The binder covered two neighbouring surfaces of UPF0102 protein A2927_01470, from the Patescibacteria group: a helix and adjoining loops, rich in leucine and basic residues, and the edge of a β-sheet. A 91-residue minibinder, it laid two helices against the first and a C-terminal strand along the second.

Target: MSYKQEIGNLGEKLAQKFLISKGYRVLETNFKIRGGEVDLVCRKGKLLVFAEVKTRTNQNFGYPEESFDFKKRQRFQKAVLRYLLRSRYQSPWQVDLISIEIDKIAKKAKLRHYQAVEL

Starting binder: QVSEAAQELYREAMEEAYEFLKRDDEAEARLEEAGGGKGGKHGRRRRRRSHEKAEQKLIEMMFYYQSLLREERKEEDEDDDDDYTEFEIDI

Folding the sequences together gives this model.
């Protein structure tokens, strides 16, 4: 497994643990359909949440990207549509972004949870 | 405030999208079971493109309606002033 894959996997695990600690129930991880994907699908009460997880290390210079790029947005939107249709979910839903900066030396992570982001 | 008419249109569109995509998935499964290839690759490609156009319009409508609901929720919660919440986690 490559270093980038390890960082991404750690970030997704941290996001899941974070969401669970905040009262969310994780329904799906890495939900995929043809031409689309969503990192996490979870619920808090009646609210269905589709979350994208972005993970990086602090050892890279530059600001983290805090939004979806165009291509990833289209794939994400398609997966959201397909999930809602297959589940026939009729309650409110939203899209969240979870940004995780990992400092492996300090063994800490900074997590930013952006709720109800606009695509 | 999102009107009841807008909410009904959203629900109708989602139901129509479900039925459209369900019928399309069932037709694709029948073609694969019969050995595929009927209609040739041009017919299959054209049908796929039409399906993708319809899907894209549904996505646009779905996310437009969601944007209206999000704005309504923000107006009701006037003390919502943060773009994000931040946490530090031990690894």
């Amino acid at each position: 497994m490559s270093y980038k894959q390890e960082i991404g996997n750690l970030g997704e695990k941290l996001a899941q643990k974070f969401l669970i600690s905040k009262g969310y129930r994780v329904l799906e991880t890495n939900f995929k359909i043809r031409g689309g994907e969503v990192d996490l699908v979870c619920r808090k009460g009646k609210l269905l949440v589709f979350a994208e997880v972005k993970t990086r290390t602090n050892q890279n210079f530059g600001y983290p990207e805090e939004s979806f790029d165009f291509k990833k947005r289209q794939r994400f939107q398609k997966a959201v549509l397909r999930y809602l249709l297959r589940s026939r979910y009729q309650s409110p839903w939203q899209v969240d972004l979870i940004s995780i900066e990992i400092d492996k030396i300090a063994k800490k992570a900074k997590l930013r949870h952006y709720q109800a982001v606009e695509l | 405030q999102v009107s009841e008419a807008a909410q009904e249109l959203y629900r109708e569109a989602m139901e129509e999208a479900y039925e459209f995509l369900k019928r399309d998935d069932e037709a694709e499964a029948r073609l694969e079971e019969a050995g595929g290839g009927k209609g040739g690759k041009h017919g299959r490609r054209r049908r796929r493109r039409s399906h993708e156009k319809a899907e894209q319009k549904l996505i646009e409508m779905m996310f437009y309606y969601q944007s209206l609901l999000r704005e309504e929720r923000k107006e009701e919660d006037e003390d919502d002033d943060d773009d994000y919440t931040e946490f530090e986690i031990d690894i």

All structures, and all gains, losses and neutral effects, were computational estimates rather than measurements. Each variant was built on the current lead, initially the starting binder.

## Variant 1: R73L and T85V

Relative to the current lead, R73L with T85V weakened the predicted association. The binder's Arg73, in helix 2, had hydrogen-bonded to target Gln94, which a leucine side chain cannot do. Its Thr85 had paired with target His113 through the backbone. The variant could not be placed reliably, leaving the cause uncertain.

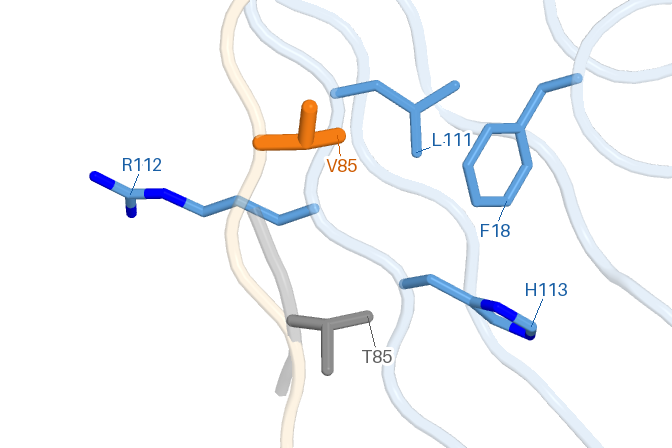
T85V, overlaid on the earlier pose, near target Phe18, Leu111, Arg112 and His113 (old side chain gray, new orange, target blue). Dashes in these pictures mark polar contacts in a single prediction; the description keeps to bonds found in a majority of the models.

## Variant 2: E55Y and I91E

E55Y with I91E was predicted to destabilize the complex. In helix 2, tyrosine kept Glu55's packing but lost its salt bridges to target Lys78 and Arg82. The binder's terminal Ile91 had nestled against target Leu10 and residues 107–109, where glutamate found no lasting contact. The pose also shifted, blurring each edit's role.

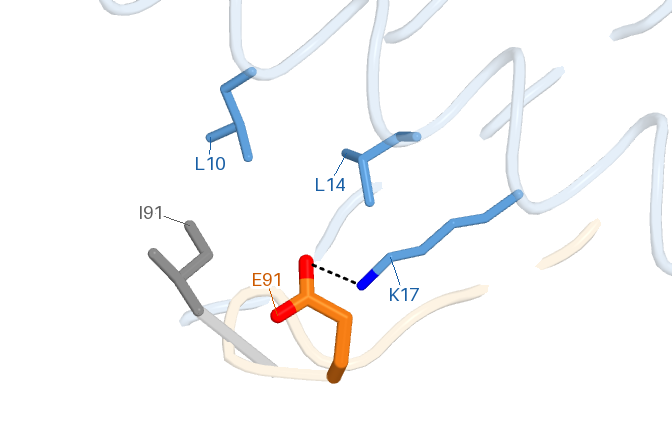
I91E near target Leu10, Leu14 and Lys17, with the old binder overlaid on the new pose.

## Variant 3: D25K and E55D

D25K with E55D was probably looser than the current lead, by prediction. Lysine in helix 1 gave up Asp25's salt bridge to target Arg82, plausibly a poor trade beside a basic surface. The binder's shorter Asp55 still reached that arginine but lost target Lys78.

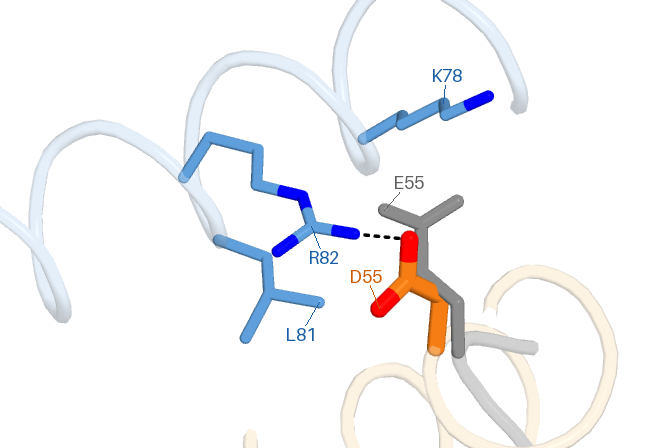
E55D with target Lys78, Leu81 and Arg82.

## Variant 4: E55D and Q66K

Against the current lead, E55D with Q66K weakened the modelled association. This time binder Asp55 kept the salt bridges but lost its packing on target Lys78 and Leu81. Lysine preserved Gln66's contacts with target Trp93. Glutamate's extra length may therefore matter, although binder Ile91 also lost some packing.

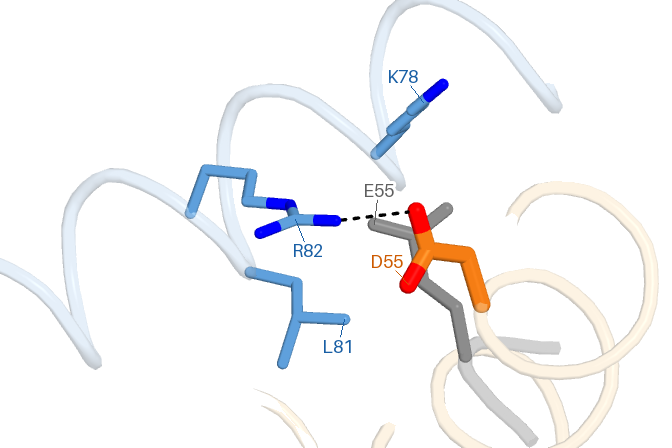
E55D beside target Lys78, Leu81 and Arg82.

## Variant 5: E15P and E55R

E15P with E55R destabilized the computed complex. The binder's Glu15 had formed a salt bridge with target Arg88, and its Glu55 with Lys78 and Arg82. No dependable pose emerged, so a proline-disrupted helix 1 and repulsion at binder Arg55 remained only possibilities.

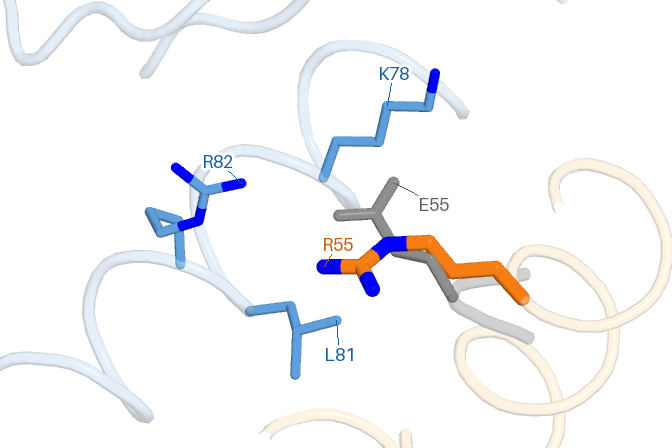
E55R with target Lys78, Leu81 and Arg82.

## Variant 6: L21I and F63N

L21I with F63N was predicted to be looser than the current lead. In helix 1, isoleucine only grazed target Arg82 and Leu85, where Leu21 had rested. In helix 2, Phe63 had sat among target Gln77, Val80, Trp93 and Leu119. Small, polar asparagine merely brushed Gln77, probably leaving this largely hydrophobic patch unfilled.

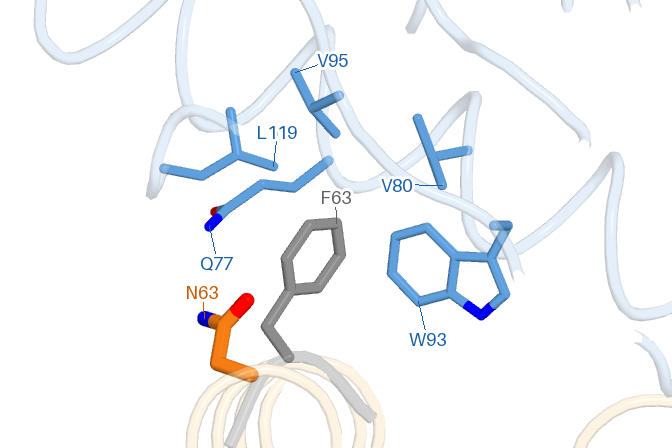
F63N among target Gln77, Val80, Trp93, Val95 and Leu119.

## Variant 7: Y18W and L21D

Relative to the current lead, Y18W with L21D did not appreciably alter the predicted association. These helix 1 positions both lost contact with target Leu85. Tryptophan still lay against target Arg88, while aspartate gained a salt bridge to target Arg82, which may have offset the lost packing.

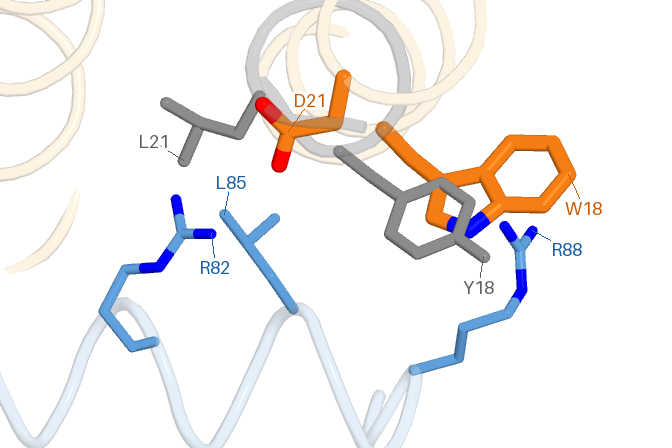
Y18W and L21D with target Arg82, Leu85 and Arg88.

## Variant 8: A17G and D81E

A17G with D81E was predicted to stabilize the complex. The binder's Ala17, in helix 1, had only skimmed target Leu85, and glycine made no steady contact. Neither did either acid at binder loop position 81. The contacts did not explain the gain, but both edits were carried forward.

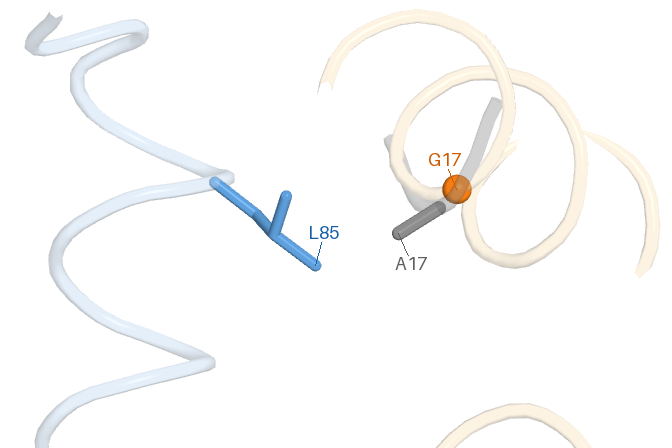
A17G near target Leu85.

## Variant 9: R70P and Y84F

R70P with Y84F was probably looser than the current lead in the model. The binder's Arg70 had hydrogen-bonded to the backbone of target Ala116 and Val117 and leaned on Glu118. Proline lost all this and may have distorted helix 2. In the binder's loop, phenylalanine kept Tyr84's packing against target Arg112 and Tyr114, making proline the likelier cause.

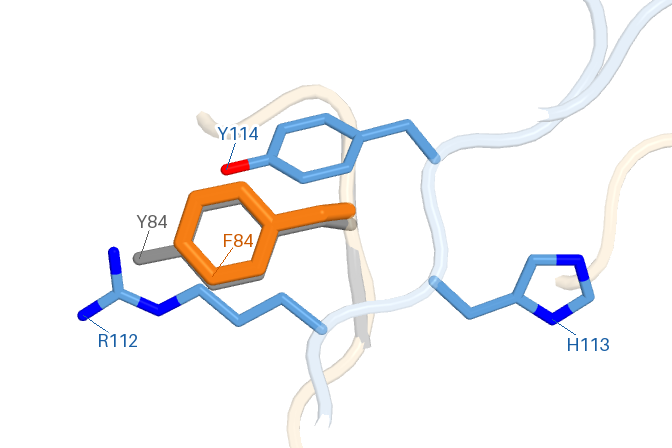
Y84F with target Arg112, His113 and Tyr114.

## Variant 10: Y18D and D82P

Relative to the current lead, Y18D with D82P greatly strengthened the predicted association. The binder's Tyr18 had touched target Leu85 and hydrogen-bonded to Arg88; aspartate instead formed a salt bridge with that arginine. Binder Tyr10 gained contacts with target Tyr89 and Trp93, though salt bridges from binder Asp25 to Arg82 and Glu55 to Lys78 were lost.

Binder position 82 had no lasting target contact before or after, but proline may have stiffened its loop. The credit could not be divided, and both edits joined the current lead.

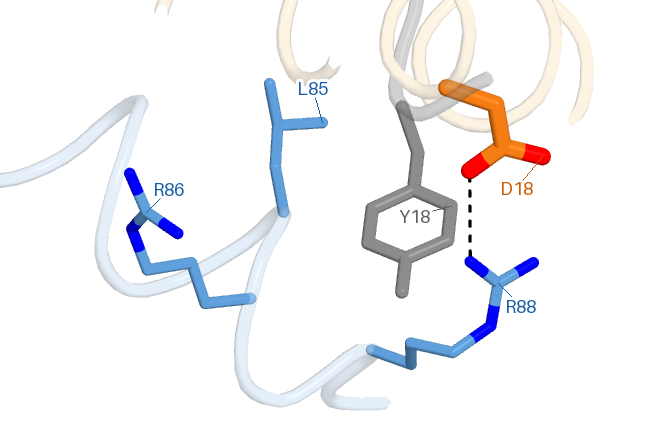
Y18D with target Leu85, Arg86 and Arg88.

## Variant 11: D83S and F87A

D83S with F87A left the modelled complex about as stable. Binder loop position 83 only brushed the target either way. In the strand, alanine lost Phe87's contact with target Lys22 but still touched Phe18 and paired with the backbone of Leu111, suggesting the ring was dispensable. The current lead stayed.

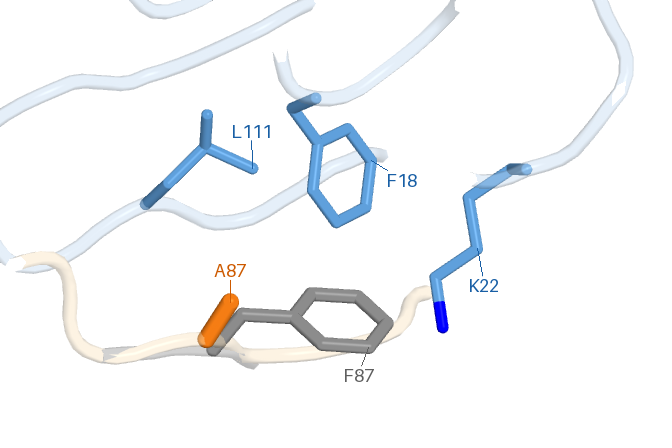
F87A with target Phe18, Lys22 and Leu111.

## Variant 12: Y84F and I89L

Y84F with I89L was probably indistinguishable from the current lead in predicted binding. Binder Phe84 again lay against target Arg112 and Tyr114, so the hydroxyl seemed unnecessary. In the strand, leucine kept Ile89's contacts with target Ala109 and Leu111 and also reached Leu14, without evident benefit. Neither edit was kept.

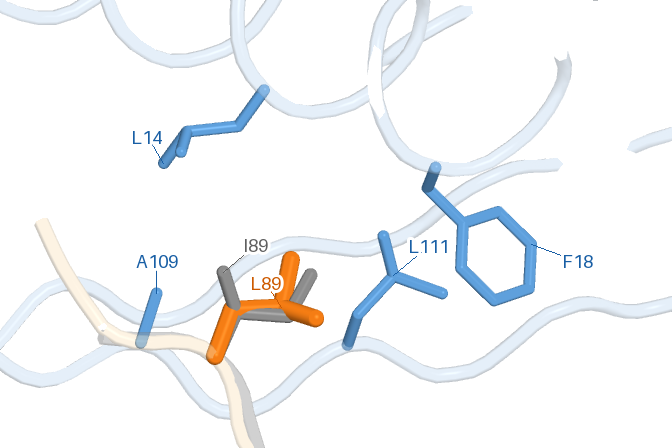
I89L with target Leu14, Phe18, Ala109 and Leu111.

## Variant 13: M62H and F87M

Compared with the current lead, M62H with F87M weakened the computed association. The binder's Met62, in helix 2, had spanned target Leu81 and Leu84; the more polar histidine reached only Leu81. Binder Met87 lost target Lys22, but alanine had done so without apparent cost, which pointed toward M62H.

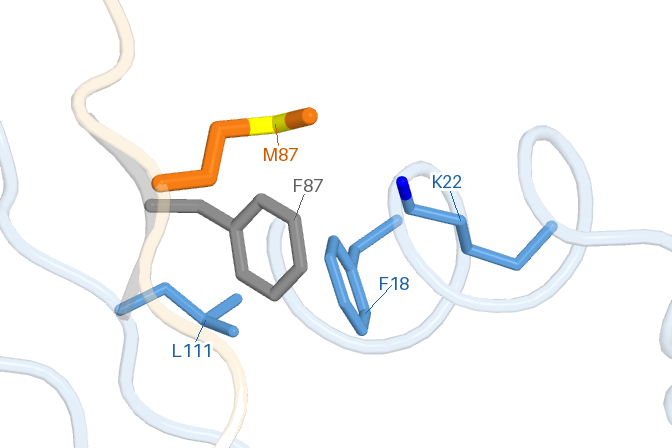
F87M with target Phe18, Lys22 and Leu111.

## Variant 14: L21R and R70Q

L21R with R70Q was predicted to destabilize the complex sharply. The binder's Leu21 had by now settled against target Leu85 and Arg86. Arginine kept Leu85 but brought positive charge near target Arg88. Glutamine lost binder Arg70's hydrogen bond to target Ala116 and salt bridge to Glu118. Binder Asp25 and Glu28 also lost salt bridges, so the damage probably extended along helix 1.

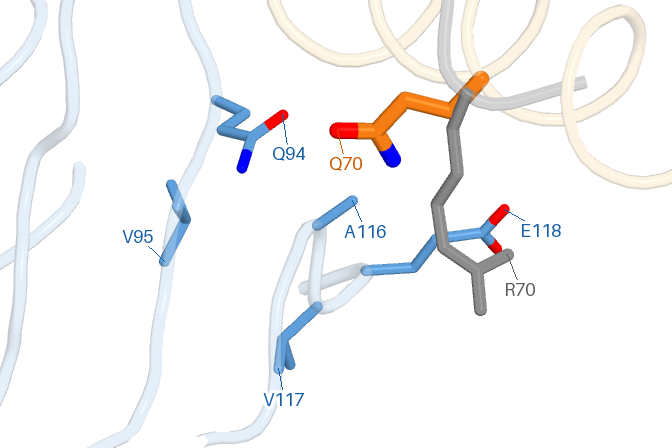
R70Q with target Gln94, Val95, Ala116, Val117 and Glu118.

## Variant 15: D24Y and E28M

D24Y with E28M was probably far looser than the current lead, by prediction. In helix 1, Asp24 and Glu28 had formed salt bridges with target Arg82 and Arg34, respectively. Their uncharged replacements made no lasting contact, and binder Tyr10 lost its hold on target Tyr89 and Trp93. The acids may have helped position the whole helix.

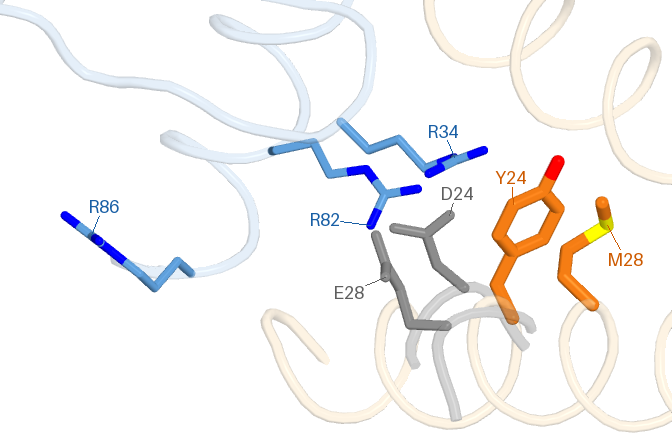
D24Y and E28M with target Arg34, Arg82 and Arg86.

## Variant 16: L21K and F63Y

Relative to the current lead, L21K with F63Y greatly weakened the predicted association. Lysine lost binder Leu21's packing against target Leu85 and Arg86, and the salt bridges of binder Asp25 and Glu28 vanished again. Tyrosine retained only target Leu119 among Phe63's partners, perhaps because its hydroxyl fitted the hydrophobic patch poorly.

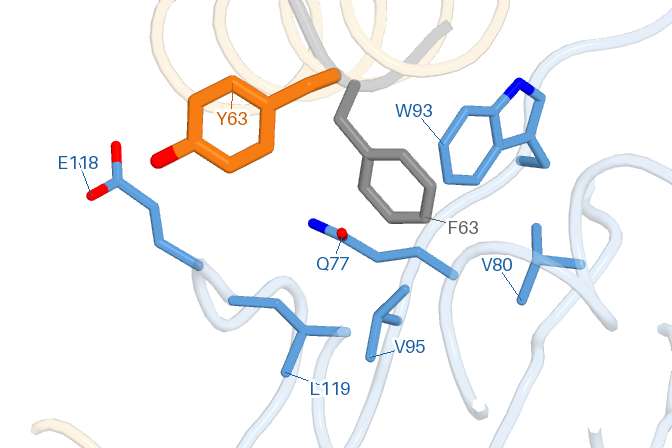
F63Y among target Gln77, Val80, Trp93, Val95, Glu118 and Leu119.

## Variant 17: L21F and I91L

L21F with I91L strongly destabilized the modelled complex. Binder Phe21 kept target Leu85 but lost Arg86. Binder Leu91 traded target Leu10 and Ile102 for Leu14, while retaining its backbone bond to Lys107. Binder Tyr10 also lost packing. Both edits kept hydrophobic character, so shape may have been the problem.

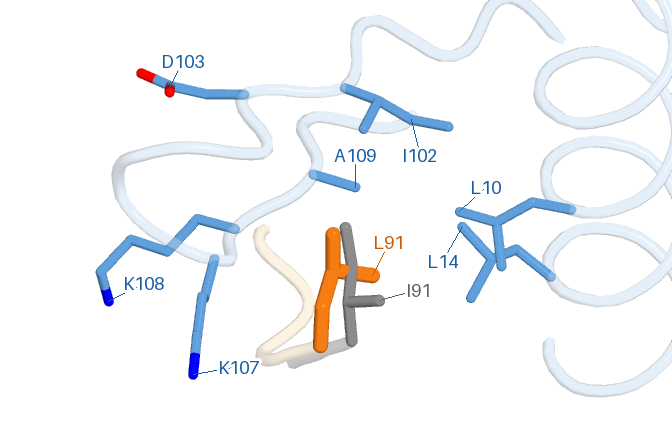
I91L with target Leu10, Leu14, Ile102, Asp103, Lys107, Lys108 and Ala109.

## The final design

Variant 10 was the best overall. It carried A17G, Y18D, D81E and D82P, had a confidently modelled interface, and was predicted to bind far better than the starting binder.

Final binder: QVSEAAQELYREAMEEGDEFLKRDDEAEARLEEAGGGKGGKHGRRRRRRSHEKAEQKLIEMMFYYQSLLREERKEEDEDDEPDYTEFEIDI

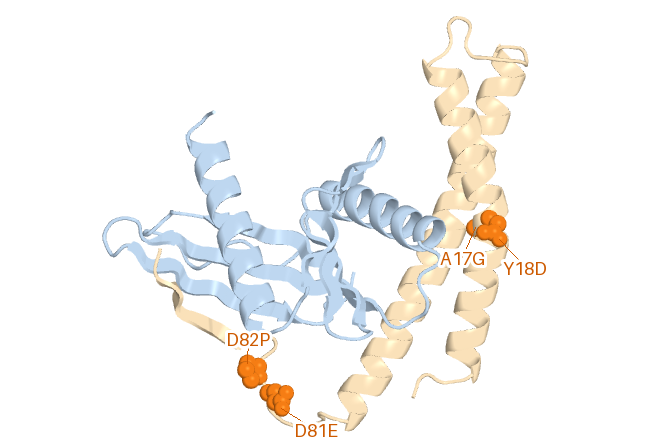
The final complex, target pale blue and binder pale orange, with side chains that differ from the start as orange spheres.

## What the target wants

Because edits came in pairs, each preference was an inference. The predictions favored acids facing the target's basic residues: binder Asp18 at Arg88, Asp24 and Glu55 at Arg82, Asp25 at Arg86, and Glu28 at Arg34.

They also favored well-fitted hydrophobic side chains: binder Met62 on target Leu81 and Leu84, Phe63 by Val80 and Trp93, Ile91 by Leu10 and Ile102, and Leu21 on Leu85, although aspartate there was tolerated alongside Y18W. Binder Arg70 suited target Glu118 and the nearby backbone. The binder's strand paired with the target's sheet through its backbone, and positions 84, 87 and 89 accepted some side-chain changes.

The predictions argued against positive charge at binder positions 21, 25 and 55, removing the acids at 24 and 28, more polar residues at 62, 63 and 91, and proline within the helices.